# Antibody substitutions against a DC-UbP/UBTD2 domain

The target was a DC-UbP/UBTD2 N-terminal domain-containing protein from Rhynchospora.

Target sequence (residues unprefixed): MGCAGSTPSGAEETPKKLRKPKPWKHTEAITVEQLRQMRDEFWDTSPHYGGRKEIWDALKAATEADLSLAQAIIDSAGIIVSNPDLSLCYDALGNKYELPKFVLSEPTNLIRDS

Starting Fv (heavy chain H: and light chain L:, each numbered sequentially): VH: QVQLVQSGAEVKKPGSSVKVSCKASGGSVYNQDISWVRQAPGQGLEWMGWINANFIMKNYAQKFQGRVIITADESSNTAYMELNSLKSEDTAVYYCAKALKTKSSSGKSSPFAALDIWGQGTMVTVSS VL: DIVLTQTPLSLPVSLGDQASISCRSSQSLLDDDGDTLLHWYLQKPGQSPKLLIYKVSNRFSGVPDRFSGSGSGTDFTLKISRVEAEDLGVYFCSQSAQIPPITFGAGTKLELK

Predicted structure:
Amino acid sequence: MGCAGSTPSGAEETPKKLRKPKPWKHTEAITVEQLRQMRDEFWDTSPHYGGRKEIWDALKAATEADLSLAQAIIDSAGIIVSNPDLSLCYDALGNKYELPKFVLSEPTNLIRDS
Amino acid sequence: QVQLVQSGAEVKKPGSSVKVSCKASGGSVYNQDISWVRQAPGQGLEWMGWINANFIMKNYAQKFQGRVIITADESSNTAYMELNSLKSEDTAVYYCAKALKTKSSSGKSSPFAALDIWGQGTMVTVSS
Amino acid sequence: DIVLTQTPLSLPVSLGDQASISCRSSQSLLDDDGDTLLHWYLQKPGQSPKLLIYKVSNRFSGVPDRFSGSGSGTDFTLKISRVEAEDLGVYFCSQSAQIPPITFGAGTKLELK
Repeated sequence: MGCAGSTPSGAEETPKKLRKPKPWKHTEAITVEQLRQMRDEFWDTSPHYGGRKEIWDALKAATEADLSLAQAIIDSAGIIVSNPDLSLCYDALGNKYELPKFVLSEPTNLIRDS
Repeated sequence: QVQLVQSGAEVKKPGSSVKVSCKASGGSVYNQDISWVRQAPGQGLEWMGWINANFIMKNYAQKFQGRVIITADESSNTAYMELNSLKSEDTAVYYCAKALKTKSSSGKSSPFAALDIWGQGTMVTVSS
Repeated sequence: DIVLTQTPLSLPVSLGDQASISCRSSQSLLDDDGDTLLHWYLQKPGQSPKLLIYKVSNRFSGVPDRFSGSGSGTDFTLKISRVEAEDLGVYFCSQSAQIPPITFGAGTKLELK
């Protein structure tokens, strides 16, 4: 268990917009269907490791939305964003939510078919 | 099929630490939910925690919280369990095991069905 | 934590007998998706546990059909229709309905009379 996440001291922050994740390459080229299956499995599995289901649902919706809708979802759910790409977030109870790259964006070596 | 091979037996003194390895073959350790389960001599089975490294997730039984660290290394295809501040009651065989993945009745992927593949076990003896 | 109580703790048999092992949980093992997350393992002497039955009644690959599981809610049974020598060992039930932690019954030793 890691408690490595930090909340900035000082309560005031300038508004931050979410931003797109940096490009990344998967260790093996995978198909669109393989990526979809990996994502489905992650979202089905993650609530069993901790956190609150409503927060996991909001995060899933945000990762599937464009940036403006994602921002609205994150704000309305009260999710505390540590990394602007959504890779590290917290809820108001202090639960930590880490999202792997493959749910945040497609890898550059994605194999597309039909 | 995934197979799990563990490191050899260890003899430790109270207060020290042990790190047991669990090397996967026939599949990636990162694609599995790996549990650690121990069994004291003549006793039953006690779950310690688990990791899904690809999903960046792990969880520990409350009894071991603060003493156990479960990790995985993709390049060596190996999961690890480290147990700190050893006591004589930590004498046990330590197993790694992977979860069987099934679909739930609602069609969700579920890693919580059962532990289908087990390592051979690693005896850790803690004595002064 | 969910407590699993197995009975009997020791079950002496002759080869060819039918054997029945009970597992009772301290609370329902039914999850939100409608699955009952009760599993059975066999541990032969000097070996790791091996999965027999998952989700009450599903035989794991390679498990002979003389093994069957049944039950619901809090009461579960493993049956062996004709015990063979290779079936001797300790049987554990286990739940994964509430994690952490996964919990196990204390075991039932199936042994020759």

All structures and effects on binding came from computation, and none from experiment.

## CDR-H3 beside Asp44

The first mutant was H:Lys108Tyr. The lysine had packed against target Asp44 while lying near the like charge of Lys53. Predicted affinity fell relative to the starting design. Tyrosine still touched Asp44, but H:Phe55 lost contact with Thr45. A positive charge beside the aspartate may have been worth more than relief from Lys53.

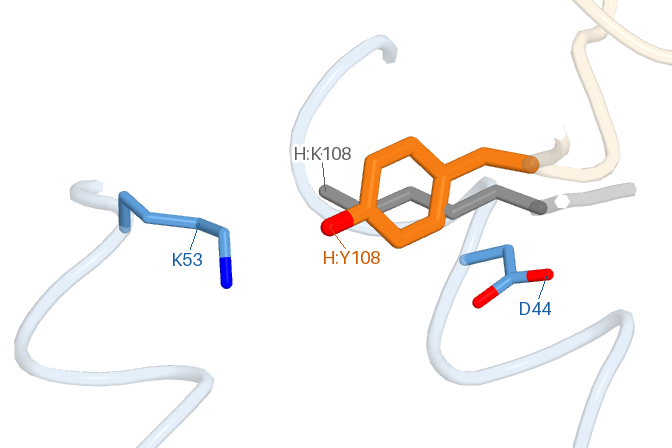
H:Lys108Tyr beside Asp44 and Lys53, with the old side chain gray, the new one orange and target residues blue. Throughout, dashed lines are the polar contacts of just the one model drawn; a bond that most other predictions lack is treated as absent in the text.

## CDR-H2 and its hydrophobic neighbors

H:Ile56Leu altered a residue resting on Glu98, in a target strand, and Pro100, in a loop. Predicted affinity rose, making this the current lead. Leucine kept both partners, so its different branching perhaps fitted them better. The H:Phe55 contact with Thr45 vanished here too, suggesting that it was dispensable.

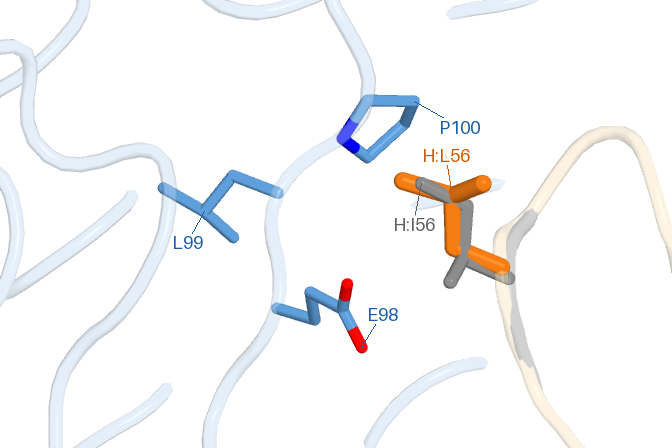
H:Ile56Leu with target Glu98, Leu99 and Pro100.

Next came H:Phe55Glu + H:Leu56Asn + H:Pro111Gln. The phenylalanine had packed against Glu41, Phe42 and Phe102, the leucine against Glu98 and Pro100, and the CDR-H3 proline against Thr45 and Tyr49. Predicted affinity fell sharply, and the antibody could not be placed reliably. Making three nonpolar contacts polar, with a new acid near Glu41, was a plausible cause.

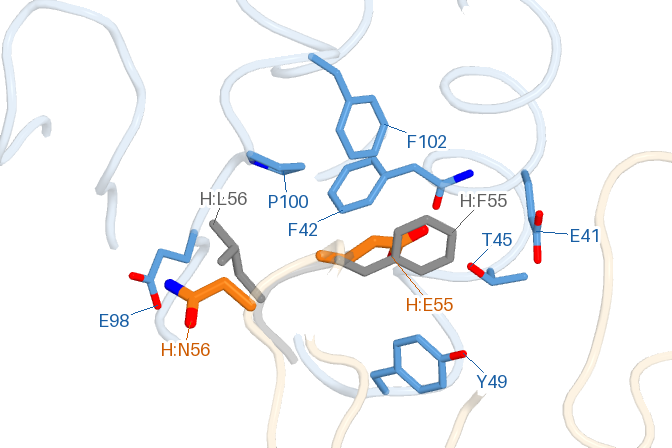
H:Phe55Glu and H:Leu56Asn, laid onto the earlier pose, with target Glu41, Phe42, Glu98, Pro100 and Phe102.

## The helix carrying Glu41 and Asp44

In H:Asn54Ser + H:Ser109Arg, the original asparagine had only grazed Met38, Pro100 and Phe102. The original serine had touched Glu41 and Asp44, and its backbone hydrogen-bonded to Asp44. The pair lowered predicted affinity. H:Ser54 lost Met38, and H:Arg109 retained only Glu41. Despite its complementary charge, arginine may have been too bulky to preserve the backbone bond.

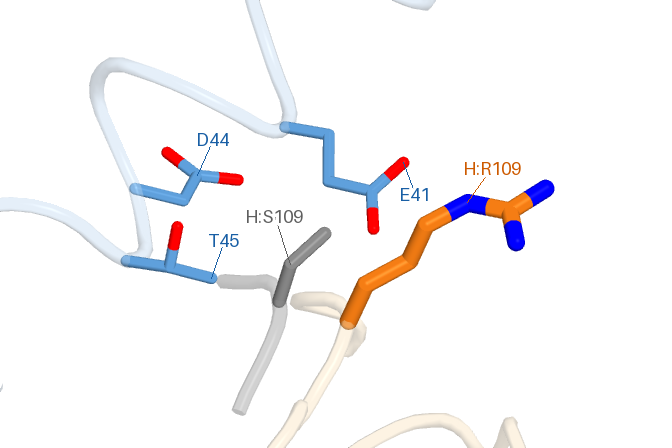
H:Ser109Arg with target Glu41, Asp44 and Thr45.

H:Lys108His + L:Asp31Ser replaced the lysine on Asp44 and a CDR-L1 residue with no stable target contact. Predicted affinity dropped. Histidine packed against Asp44 and hydrogen-bonded to it, H:Asn52 gained contact with Tyr49, and L:Ser31 stayed off the target. A mostly neutral histidine may not have made up for the lost charge, although the light-chain substitution could also have contributed.

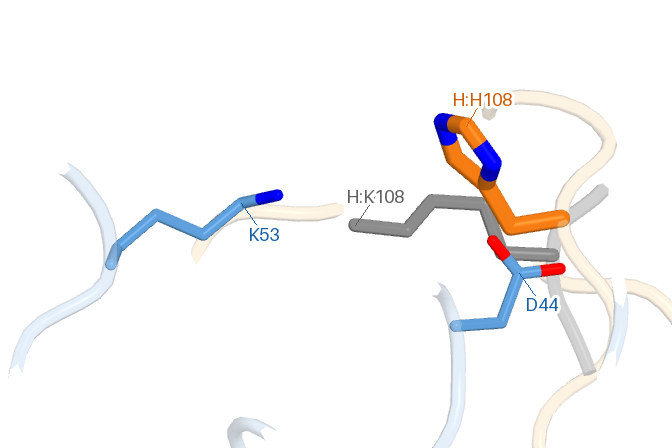
H:Lys108His with target Asp44 and Lys53.

## Around Tyr49 and Phe42

H:Asp33Leu + H:Phe55Tyr changed the CDR-H1 aspartate that hydrogen-bonded to Tyr49 and the ring lying on Glu41, Phe42 and Phe102. A large fall in predicted affinity followed. H:Leu33 merely packed against Tyr49, as did H:Asn52, while H:Tyr55 kept the ring's contacts and added a hydrogen bond to Glu41. Either losing the Tyr49 bond or burying a new hydroxyl could have been costly.

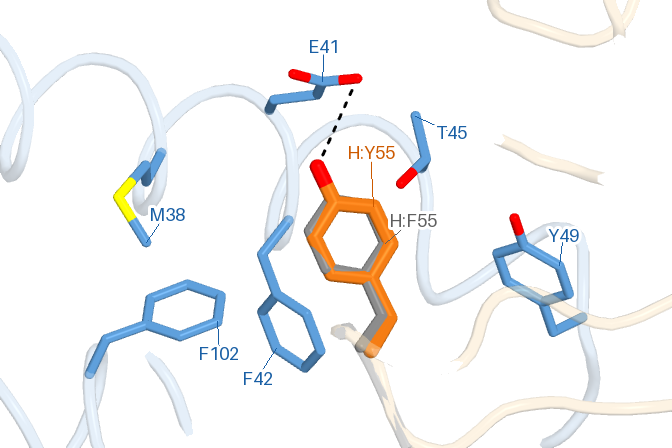
H:Phe55Tyr with target Glu41, Phe42, Tyr49 and Phe102.

H:Pro111Leu + L:Asp33Phe replaced the proline on Thr45 and Tyr49 and a CDR-L1 aspartate without a lasting partner. Predicted affinity was essentially unchanged, and the current lead stayed. H:Leu111 kept only Thr45, while L:Phe33 reached His48. The loss and gain may have offset each other.

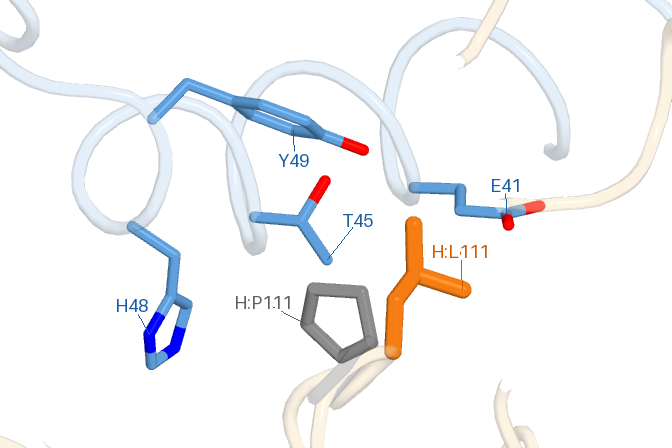
H:Pro111Leu with target Thr45, His48 and Tyr49.

The following mutant combined H:Asn52Ser + H:Phe55Ile + H:Pro111Asn. H:Asn52 had only brushed Tyr49, whereas H:Phe55 lay on Glu41, Phe42 and Phe102, and H:Pro111 on Thr45 and Tyr49. Predicted affinity fell steeply, with no trustworthy binding arrangement. Like the earlier triple mutant, this one removed the ring at H:55 and made H:111 polar, so either change could have been responsible.

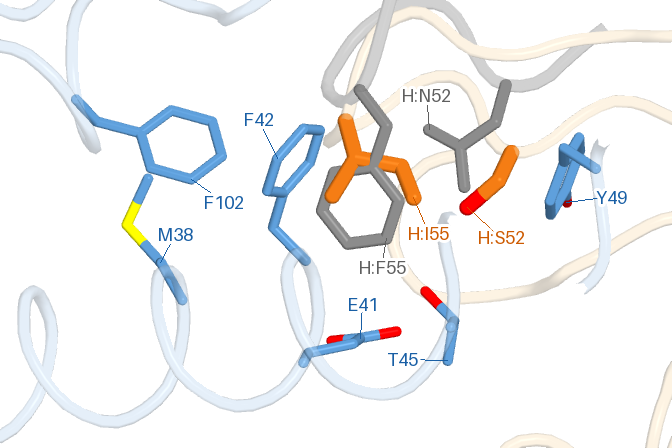
H:Phe55Ile and H:Asn52Ser with target Glu41, Phe42, Tyr49 and Phe102.

## Met38 and His48

H:Asn54Leu + L:Ile99Ser changed the asparagine that skimmed Met38, Pro100 and Phe102, along with a CDR-L3 residue lacking steady contact. Predicted affinity rose, and the mutant became the current lead. H:Leu54 packed against Met38 and Phe102, and L:Ser99 hydrogen-bonded to the His48 backbone. Both suited their surroundings, a hydrocarbon on a nonpolar patch and a hydroxyl beside a peptide group, so either could have helped.

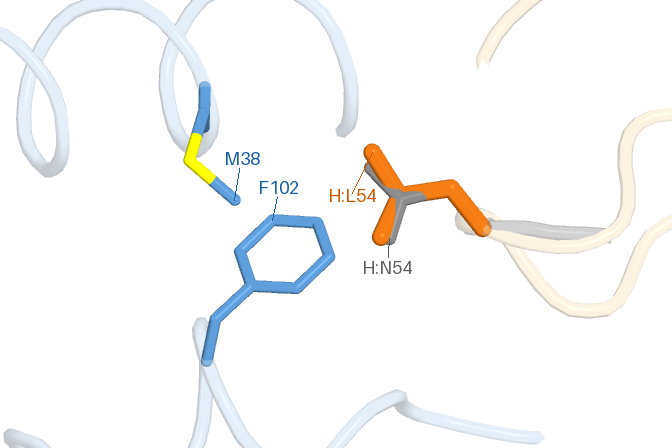
H:Asn54Leu with target Met38 and Phe102.

## CDR-H3 along Asp44 and Thr45

H:Lys108Ile + H:Pro111Thr replaced the lysine on Asp44 and the proline, which now rested on His48. This lowered predicted affinity. Isoleucine still touched Asp44 and threonine hydrogen-bonded to Tyr49, but H:Ser109 lost its packing on Glu41 and Asp44 and its backbone bond. The loop had probably shifted, and the lysine's charge was again missing.

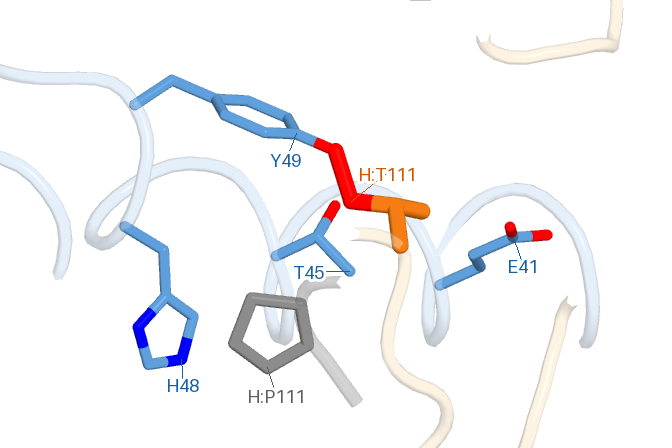
H:Pro111Thr with target Thr45, His48 and Tyr49.

H:Ser109Asn + H:Pro111Ile + H:Leu115Ala involved the serine on Glu41 and Asp44, the proline on His48, and a leucine with no regular target contact. Predicted affinity rose, and all three were carried into the current lead. H:Asn109 kept the serine's contacts and added another hydrogen bond to Asp44. H:Ile111 packed against Thr45, while H:Ala115 remained out of contact. An amide donating to the carboxylate offered a likely explanation, though no substitution was tested alone.

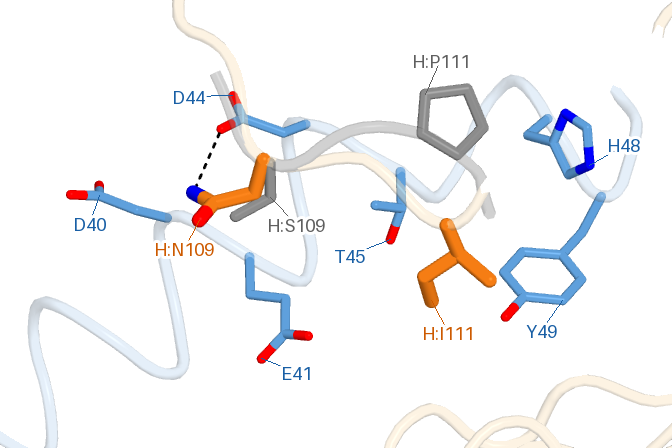
H:Ser109Asn and H:Pro111Ile with target Glu41, Asp44, Thr45 and His48.

## The Phe102 patch

H:Leu54Ile rearranged the side chain touching Met38 and Phe102. Predicted affinity declined. Isoleucine held only Phe102, perhaps because branching nearer the backbone kept it from Met38. This isolated comparison suggested that shape mattered here as well as hydrophobicity.

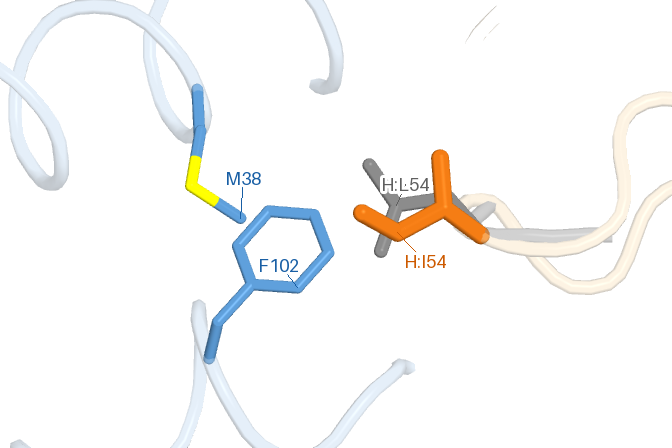
H:Leu54Ile with target Met38 and Phe102.

H:Phe55Met replaced the ring spanning Glu41, Phe42 and Phe102. The result was a fall in predicted affinity. Methionine kept the first two partners but lost Phe102. A flexible chain apparently could not bridge both target phenylalanines as the broad ring had.

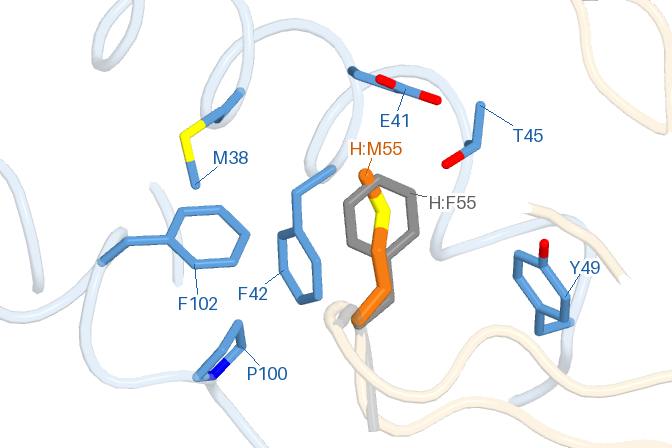
H:Phe55Met with target Glu41, Phe42 and Phe102.

## CDR-L3 beside His48

L:Pro100Asn changed a proline that made only glancing contact with His48. Predicted affinity fell. Asparagine found no stable partner, although H:Phe112 gained packing on Tyr49, and L:Ser99 gained packing on His48 and a bond to its backbone. The contacts did not explain the decline; proline may have stiffened the loop.

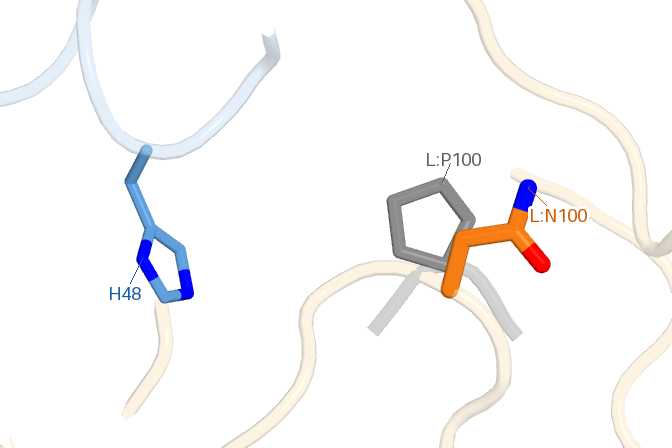
L:Pro100Asn with target His48.

## What the target favored

The best design carried H:Asn54Leu + H:Ile56Leu + H:Ser109Asn + H:Pro111Ile + H:Leu115Ala + L:Ile99Ser. Its modelled interface was confident, and its predicted affinity was far above the start.

Final sequence: VH: QVQLVQSGAEVKKPGSSVKVSCKASGGSVYNQDISWVRQAPGQGLEWMGWINALFLMKNYAQKFQGRVIITADESSNTAYMELNSLKSEDTAVYYCAKALKTKSSSGKNSIFAAADIWGQGTMVTVSS VL: DIVLTQTPLSLPVSLGDQASISCRSSQSLLDDDGDTLLHWYLQKPGQSPKLLIYKVSNRFSGVPDRFSGSGSGTDFTLKISRVEAEDLGVYFCSQSAQSPPITFGAGTKLELK

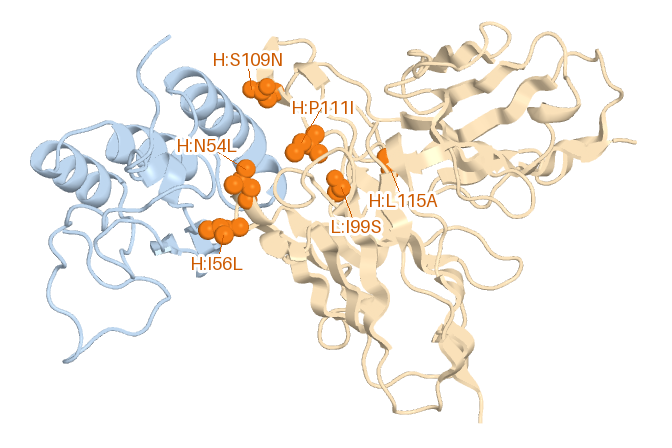
The final complex, with the target pale blue, the antibody pale orange and substituted side chains as orange spheres.

The predictions favored a hydrophobic CDR-H2: leucine at H:54 on Met38 and Phe102, phenylalanine at H:55 across Phe42 and Phe102, and leucine at H:56 on Glu98 and Pro100. H:Trp50 and H:Met57, never varied, packed against Tyr49, which also hydrogen-bonded to H:Asp33 and, through its backbone, to H:Asn59.

Along the acidic helix, the favored design placed positive or hydrogen-donating groups: the untested H:Lys101 in a salt bridge with Glu41, and H:Lys108 and H:Asn109 at Asp44. It paired nonpolar H:Ile111 with Thr45 and small, polar L:Ser99 with His48.

The predictions argued against isoleucine at H:54 and against replacing H:Phe55, H:Lys108 or L:Pro100. Arginine at H:109, polar residues at H:111 and loss of H:Asp33 also looked unfavorable, though only in combinations. A new hydrogen bond did not by itself ensure higher predicted affinity, since several appeared in mutants that gave up an existing interaction and fared worse.